On the ribosomal silencing factor RsfS from Spirochaetota, strands, loops and a stretch of helix meet in a surface of aromatic and aliphatic side chains, with acidic residues close by. A series of nanobody variants is modelled against this surface.

The target: MILTGGIVKTEIHEQARGCAKALSDGKGLEISIIDLTELGSWTDFFVVAGATSITHMRGLLRNLEEHAHLQGIAALRRPQLQEDDEWCLVDYGDFVVHIMSQGARQFYDLESLWHEGQIERLAE

The starting nanobody: QVQLQESGGGLVQAGGSLRLSCAASGSLISIIAMGWYRQAPGKEREFVAGIASNGNTKYADSVKGRFTISRDNDTVYLQMNSLKPEDTAVYYCAAIEIGSSFGRPSLAYWGQGTQVTVSS

The two are predicted to dock like this:
């Protein structure tokens, strides 16, 4: 690759945006994308979405998995949701998707850990 | 790898106070929360208090108003006031890692525990 991380970052960023759109289509709440590429972290982006119930979280996960399948994006492990789960994490390697209950979203508030310029927030 | 070291436990009379400390060391970039759990003899380990990396806190109902969790860099503290005999337990420091390749965040790291005994 003649260009280093820029082209690869753009492709991964667009994959993350596609997943964020799939969550938005399922009525995921307060969707954001956190750019981690300058930190040397194990992943390049977080996609964060809120869910109103475990049933809603399952629907969001289904929408996400269907989108990822159509795009040829494989999760490193299959996510498993249990009845009382407040946080579903799907690790795609180059980015990670977080579907969180309102309580978990408020407590962890992942966006607050990063500079605002690293955060892309989807319009509702 | 992350290592957690608790200190500050001991024997105290009911109504008294103790301050527990948990020093974290190692690779902490993926740690998003730290907290305290406790386990009394014959009971399951239960949540006591947690602090997220952004400073947000939460508490078990049984300790609200009496316990305060706080953080200074890589050290987390639990100030325990108005102690009761039912607070007697081994207190464990724990850390939640988000950089795991598993499908949910989990309590990835535990300290060895520190005994708190409250006499009546």
């Amino acid at each position: 690759m003649i260009l280093t991380g820029g082209i690869v970052k753009t492709e991964i960023h667009e994959q993350a945006r596609g997943c964020a759109k799939a969550l938005s289509d399922g009525k995921g709440l307060e969707i954001s994308i956190i750019d981690l590429t300058e930190l040397g972290s194990w992943t390049d982006f977080f996609v964060v979405a809120g869910a109103t119930s475990i049933t809603h979280m399952r629907g969001l996960l289904r929408n996400l998995e269907e989108h990822a399948h159509l795009q040829g994006i494989a999760a490193l492990r299959r996510p498993q949701l249990q009845e009382d789960d407040e946080w579903c994490l799907v690790d795609y390697g180059d980015f990670v998707v977080h579907i969180m209950s309102q309580g978990a979203r408020q407590f962890y508030d992942l966006e607050s850990l990063w500079h605002e310029g690293q955060i892309e927030r989807l319009a509702e | 790898q992350v290592q957690l070291q608790e200190s500050g436990g001991g024997l105290v009379q009911a109504g008294g106070s103790l301050r527990l400390s948990c020093a974290a060391s190692g690779s902490l970039i993926s740690i998003i929360a730290m907290g305290w759990y406790r386990q009394a003899p014959g009971k399951e380990r239960e949540f006591v208090a947690g602090i997220a990396s952004n400073g947000n806190t939460k508490y078990a109902d049984s300790v609200k108003g009496r316990f305060t969790i706080s953080r200074d860099n890589d050290t987390v503290y639990l100030q325990m006031n108005s102690l009761k005999p039912e607070d007697t337990a081994v207190y464990y420091c724990a850390a939640i890692e988000i950089g795991s390749s598993f499908g949910r965040p989990s309590l990835a790291y535990w300290g060895q525990g520190t005994q708190v005994t409250v006499s009546s």

Every structure here is predicted, and every effect rests on a computed assessment of the interface rather than a measurement.

At the start, the binder's CDR1 loop lies against target W87 and Y108, CDR2 gathers around target F107, and CDR3 reaches target residues that include F46, R77 and D85. Each design changes the binder and is compared with its parent, the best design so far.

F102W, in CDR3, is predicted to be a roughly affinity-neutral change. The parent's phenylalanine rests against target R77, whereas the larger tryptophan finds no lasting partner. The contact with R77 therefore seems to contribute little. The parent stays.

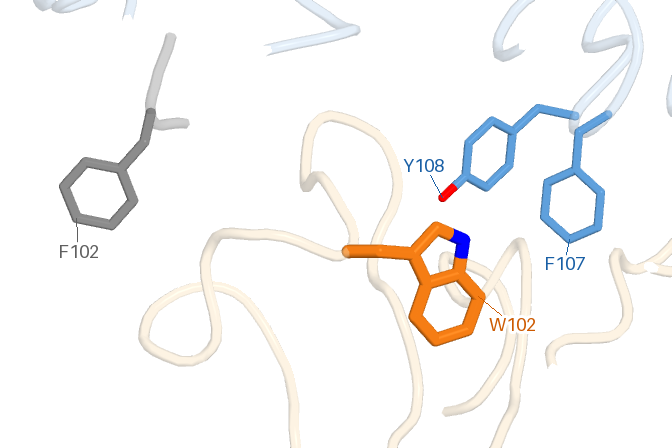
F102W near target F107 and Y108, with the parent laid onto the new pose, the old side chain gray, the new one orange and target residues blue. Each close-up shows one of several predicted models, with close polar atoms joined by dashes; the text counts only contacts that most of the models share.

With I32T in CDR1 and R104N in CDR3, predicted binding improves. Binder I32 lies against target W87 and Y108, which the smaller threonine only grazes. Binder R104 forms a salt bridge with target D85, touches Q82 and hydrogen-bonds to the Q80 backbone; asparagine makes just a hydrogen bond to D85. The pose shifts, and binder S101 now meets target E86 and Y108, hydrogen-bonding to E86. The shorter side chains may permit this new seating, though neither can be credited alone. Both are carried forward.

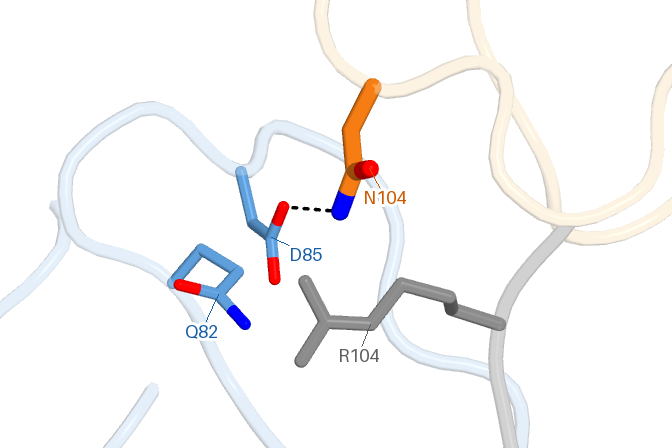
R104N beside target Q82 and D85, with the parent laid onto the new pose.

The design carrying I98W and S101R, both in CDR3, is expected to bind far less tightly than the parent. Binder I98 nestles among the target's strand residues F46, W87, L89 and H98, while binder S101 holds target E86. The variant cannot be placed reliably on the target. Either bulky replacement could crowd a close fit, even though arginine's charge would seem to suit a glutamate. Neither is kept.

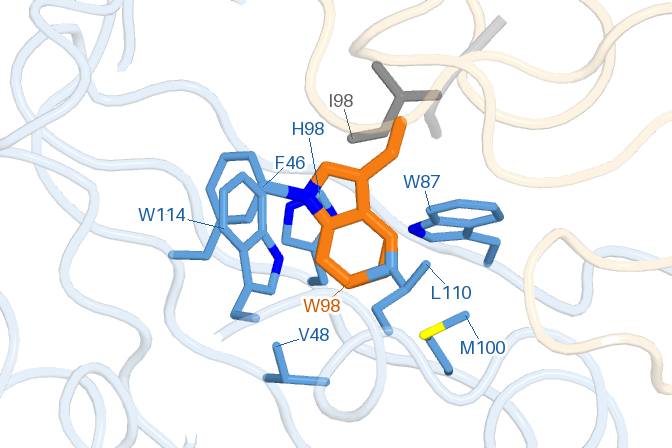
I98W among target residues including F46, W87, H98 and L110.

Combining S30F in CDR1, K58Y in CDR2 and F102I in CDR3 is computed to be strongly unfavorable. In the parent, S30 has no stable partner, K58 and F102 both lean on target F107, and the F102 backbone hydrogen-bonds to target Y108. No dependable complex emerges for the variant. Disturbed packing around F107 is a plausible cause, but the three effects cannot be separated, and the parent stands.

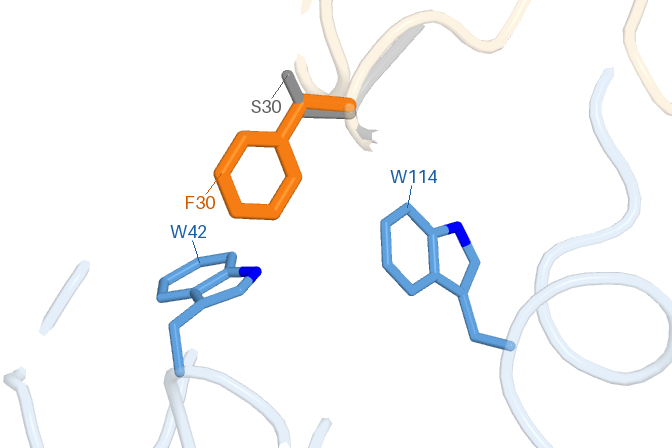
S30F near target W42 and W114, with the variant laid onto the parent's pose.

S100L, in CDR3, is modelled as a sharply affinity-reducing change. The serine only brushes target W87 and Y108, yet with leucine the binder's placement becomes uncertain. Such light contacts do not explain the loss; perhaps the loop needs a small or polar residue to hold its shape. Serine remains.

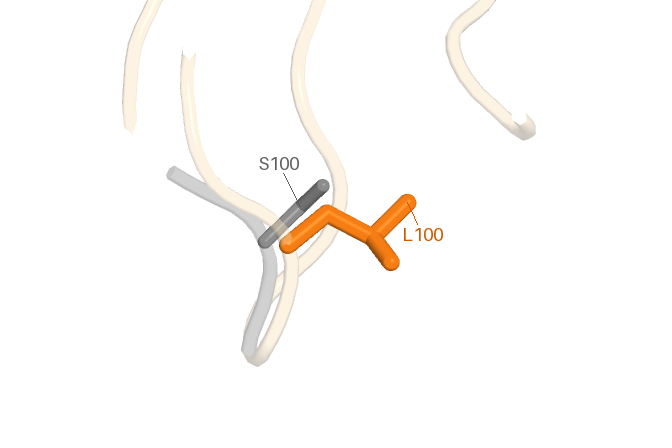
S100L, with no target residue close enough to be drawn.

When CDR3 takes F102L and N104V, predicted binding deteriorates severely. Leucine removes the aromatic ring that lies against target F107, and valine lacks the amide that hydrogen-bonds to target D85. Either loss could matter, but the variant gives no trustworthy structure in which to examine them. Both changes are dropped.

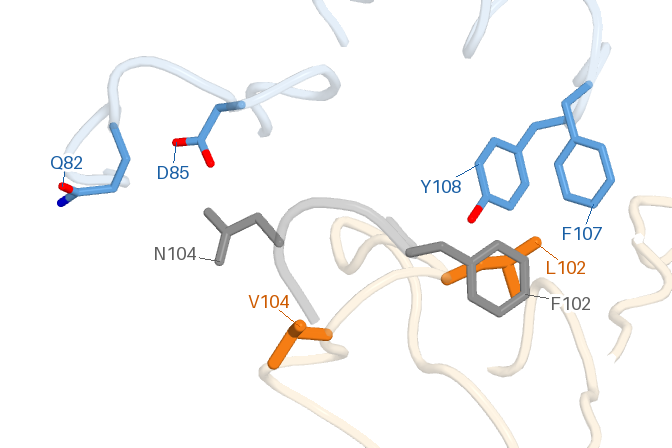
F102L and N104V with target Q82, D85, F107 and Y108.

The I98L variant is predicted to bind more tightly than the parent. Leucine keeps the isoleucine's contacts with target F46 and W87 and reaches W42 and L110 in place of L89 and H98. Elsewhere, binder T32 settles against target W87, and binder N54 gains a hydrogen bond to target D109. Since the two side chains are equal in size and both nonpolar, the advantage probably comes from shape: leucine branches one carbon farther from the backbone. This design becomes the parent.

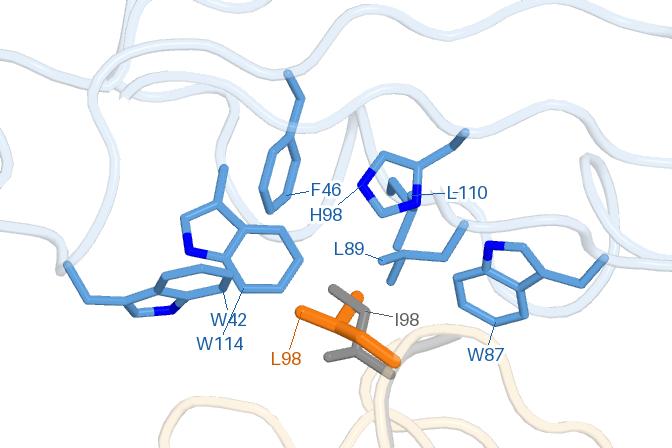
I98L among target W42, F46, W87, L89, H98 and L110.

Pairing N56H in CDR2 with L98Q is strongly unfavorable in the prediction. Histidine preserves the asparagine's contact with target F107 and the hydrogen bond to its backbone, but loses the bond to the Q106 backbone. Glutamine retains only target W87 among the leucine's partners. Binder N54 trades target D109 for the F107 backbone, and binder I29 picks up target W114. A polar amide likely suits the hydrophobic patch poorly, although histidine may share the blame. The parent is retained.

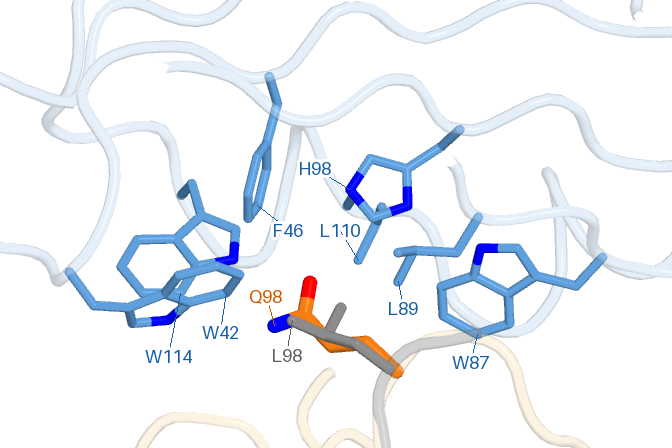
L98Q among target residues including W42, F46, W87 and L110.

For the modelled complex, G103W in CDR3 is a strongly affinity-reducing change. Glycine skims target E86, while tryptophan makes no persistent contact. Binder S101 loses its hydrogen bond to E86 and its contact with target Y108, and binder N54 again moves from target D109 to the F107 backbone. Glycine may allow a loop conformation that positions its neighbors, and it stays.

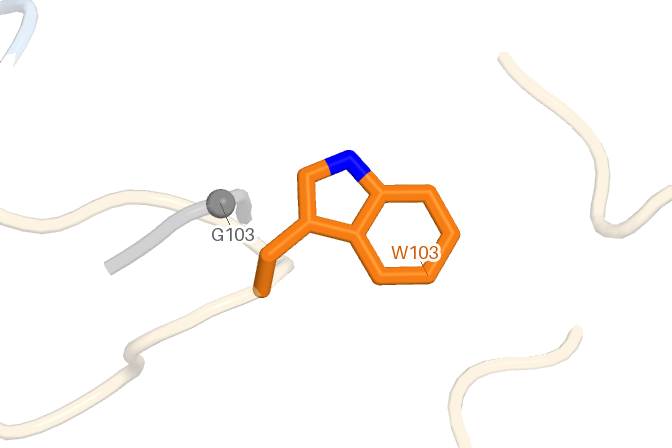
G103W, with no target residue near enough to be shown.

With N54H in CDR2 and S101F in CDR3, expected binding falls steeply. The parent uses these small polar side chains to hydrogen-bond to target D109 and E86, respectively. The variant has no well-defined position on the target. Phenylalanine cannot replace the serine's hydroxyl, and histidine may present its donor at a different angle, so both links could suffer. Neither change is adopted.

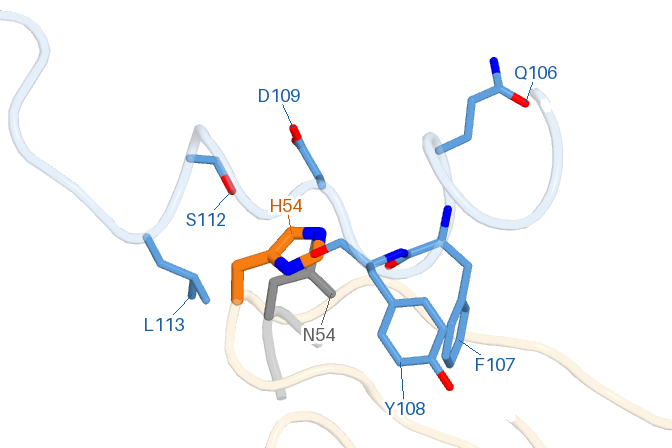
N54H beside target Q106, F107, Y108, D109, S112 and L113.

The N56Q variant is computed to bind about as tightly as the parent. The longer amide still lies against target F107 and bonds to the Q106 backbone, but gives up the bond to the F107 backbone. Binder T32 also loses contact with target W87. These interactions appear dispensable, and the parent is unchanged.

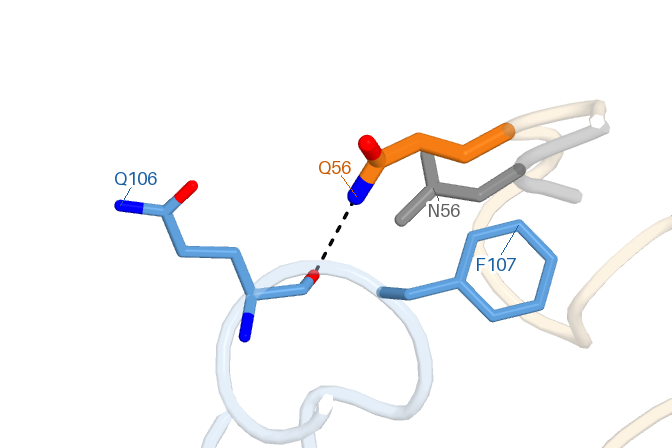
N56Q beside target Q106 and F107.

I29W, K58P and S101Y, one in each CDR, are together predicted to be highly unfavorable. In the parent, I29 sits at the fringe of target S41, W42 and W114, K58 lies along target F107, and S101 engages target E86 and Y108. The variant yields no reliable arrangement. Proline may distort the backbone, or either large ring may lack room. All three are discarded.

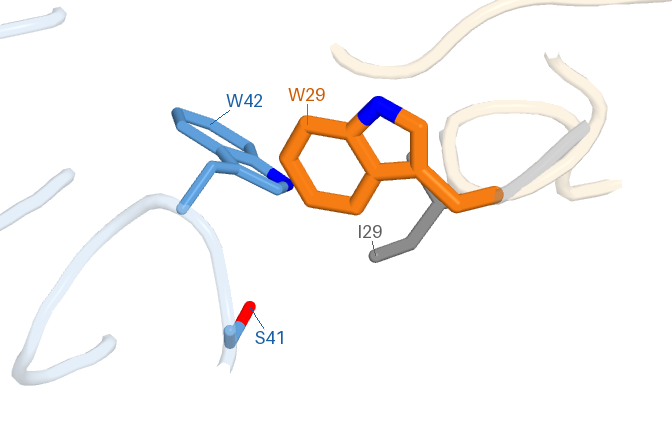
I29W near target S41 and W42, with the variant laid onto the parent's pose.

N56G with L98T is modelled as an affinity-reducing pair of changes. Glycine loses the asparagine's hydrogen bonds and scarcely reaches target F107. Threonine keeps target W87 but leaves W42, F46 and L110. Thinner packing at both sites probably outweighs a new contact between binder I29 and target W114. The parent stays.

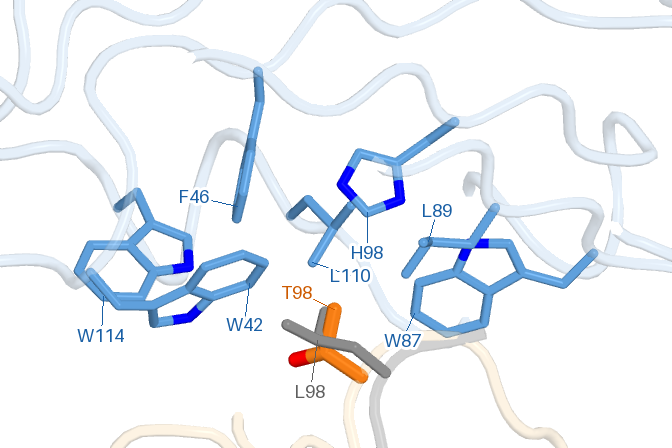
L98T among target residues including W42, F46, W87 and L110.

With S30L in CDR1 and both S53N and N56M in CDR2, predicted binding improves. Leucine reaches target W42 from a position that had no stable partner, while N53 gives up the serine's contact with target L113. Methionine stays against target F107 without the asparagine's hydrogen bonds, and binder N54 takes up a bond to the target's Q106 backbone. Binder T32 slips off target W87. Nonpolar contact with the W42 and F107 rings may account for the gain, though no change is tested alone. All three are carried forward.

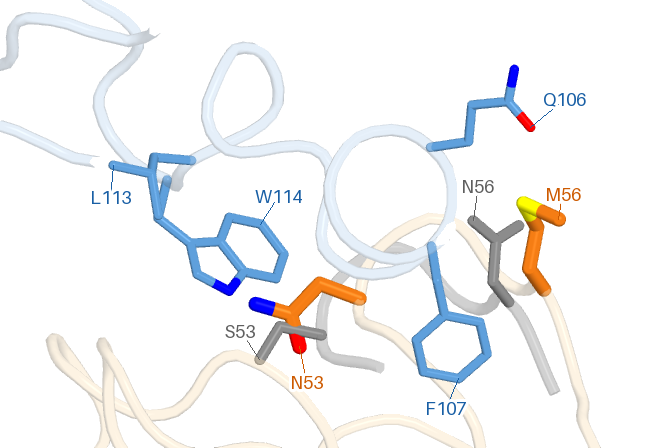
N56M and S53N with target Q106, F107, L113 and W114.

The design with N54R, L98N and S100F is expected to bind much less tightly than its parent. There, N54 bonds to target D109 and the Q106 backbone, L98 now sits against target F46, W87, L89 and H98, and S100 lightly touches target W87 and Y108. The variant cannot be positioned with confidence. Arginine may be too long, asparagine too polar or phenylalanine too bulky, and none is kept.

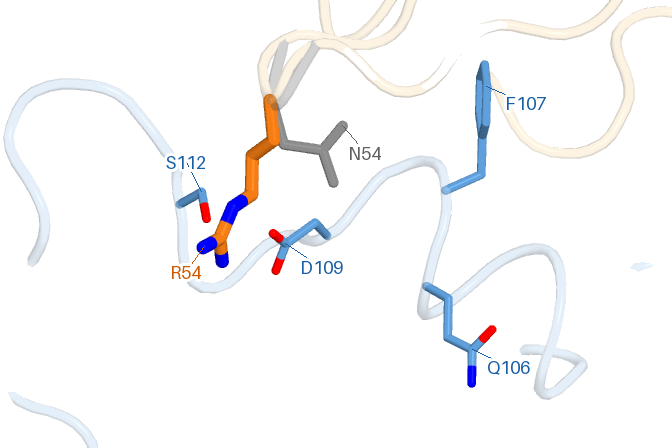
N54R near target Q106, F107, D109 and S112, with the variant laid onto the parent's pose.

The best design overall carries S30L, I32T, S53N, N56M, I98L and R104N. It is predicted to bind far better than the start, with a confidently modelled interface.

Its sequence: QVQLQESGGGLVQAGGSLRLSCAASGSLILITAMGWYRQAPGKEREFVAGIANNGMTKYADSVKGRFTISRDNDTVYLQMNSLKPEDTAVYYCAAIELGSSFGNPSLAYWGQGTQVTVSS

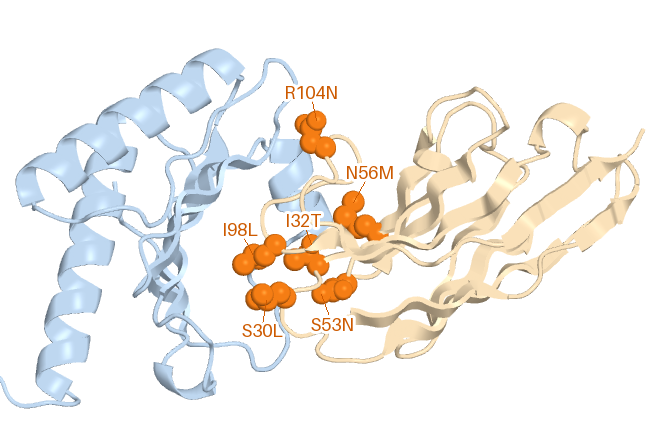
The whole final complex, with the target pale blue, the binder pale orange and the side chains that differ from the start as orange spheres.

The predictions favor a binder that covers this target's aromatic side chains and offers small hydrogen-bond donors to its acidic loops. Binder position 98 is best served by a medium-sized aliphatic residue, leucine ahead of isoleucine, against target F46 and W87. Binder A52, M56, K58 and F102 surround target F107, with some latitude at 56, while binder A33 meets target Y108 and binder L30 meets target W42. The short polar side chains of binder N54, S101 and N104 pair with target D109, E86 and D85, respectively.

The clearest changes to avoid are leucine at binder position 100 and tryptophan at 103, each costly by itself although the original residue hardly meets the target. Designs with a polar residue or tryptophan at 98, a large residue at 54 or 101, an aliphatic residue at 102 or a replacement for K58 also fare poorly in the predictions, though that evidence comes only from combined changes.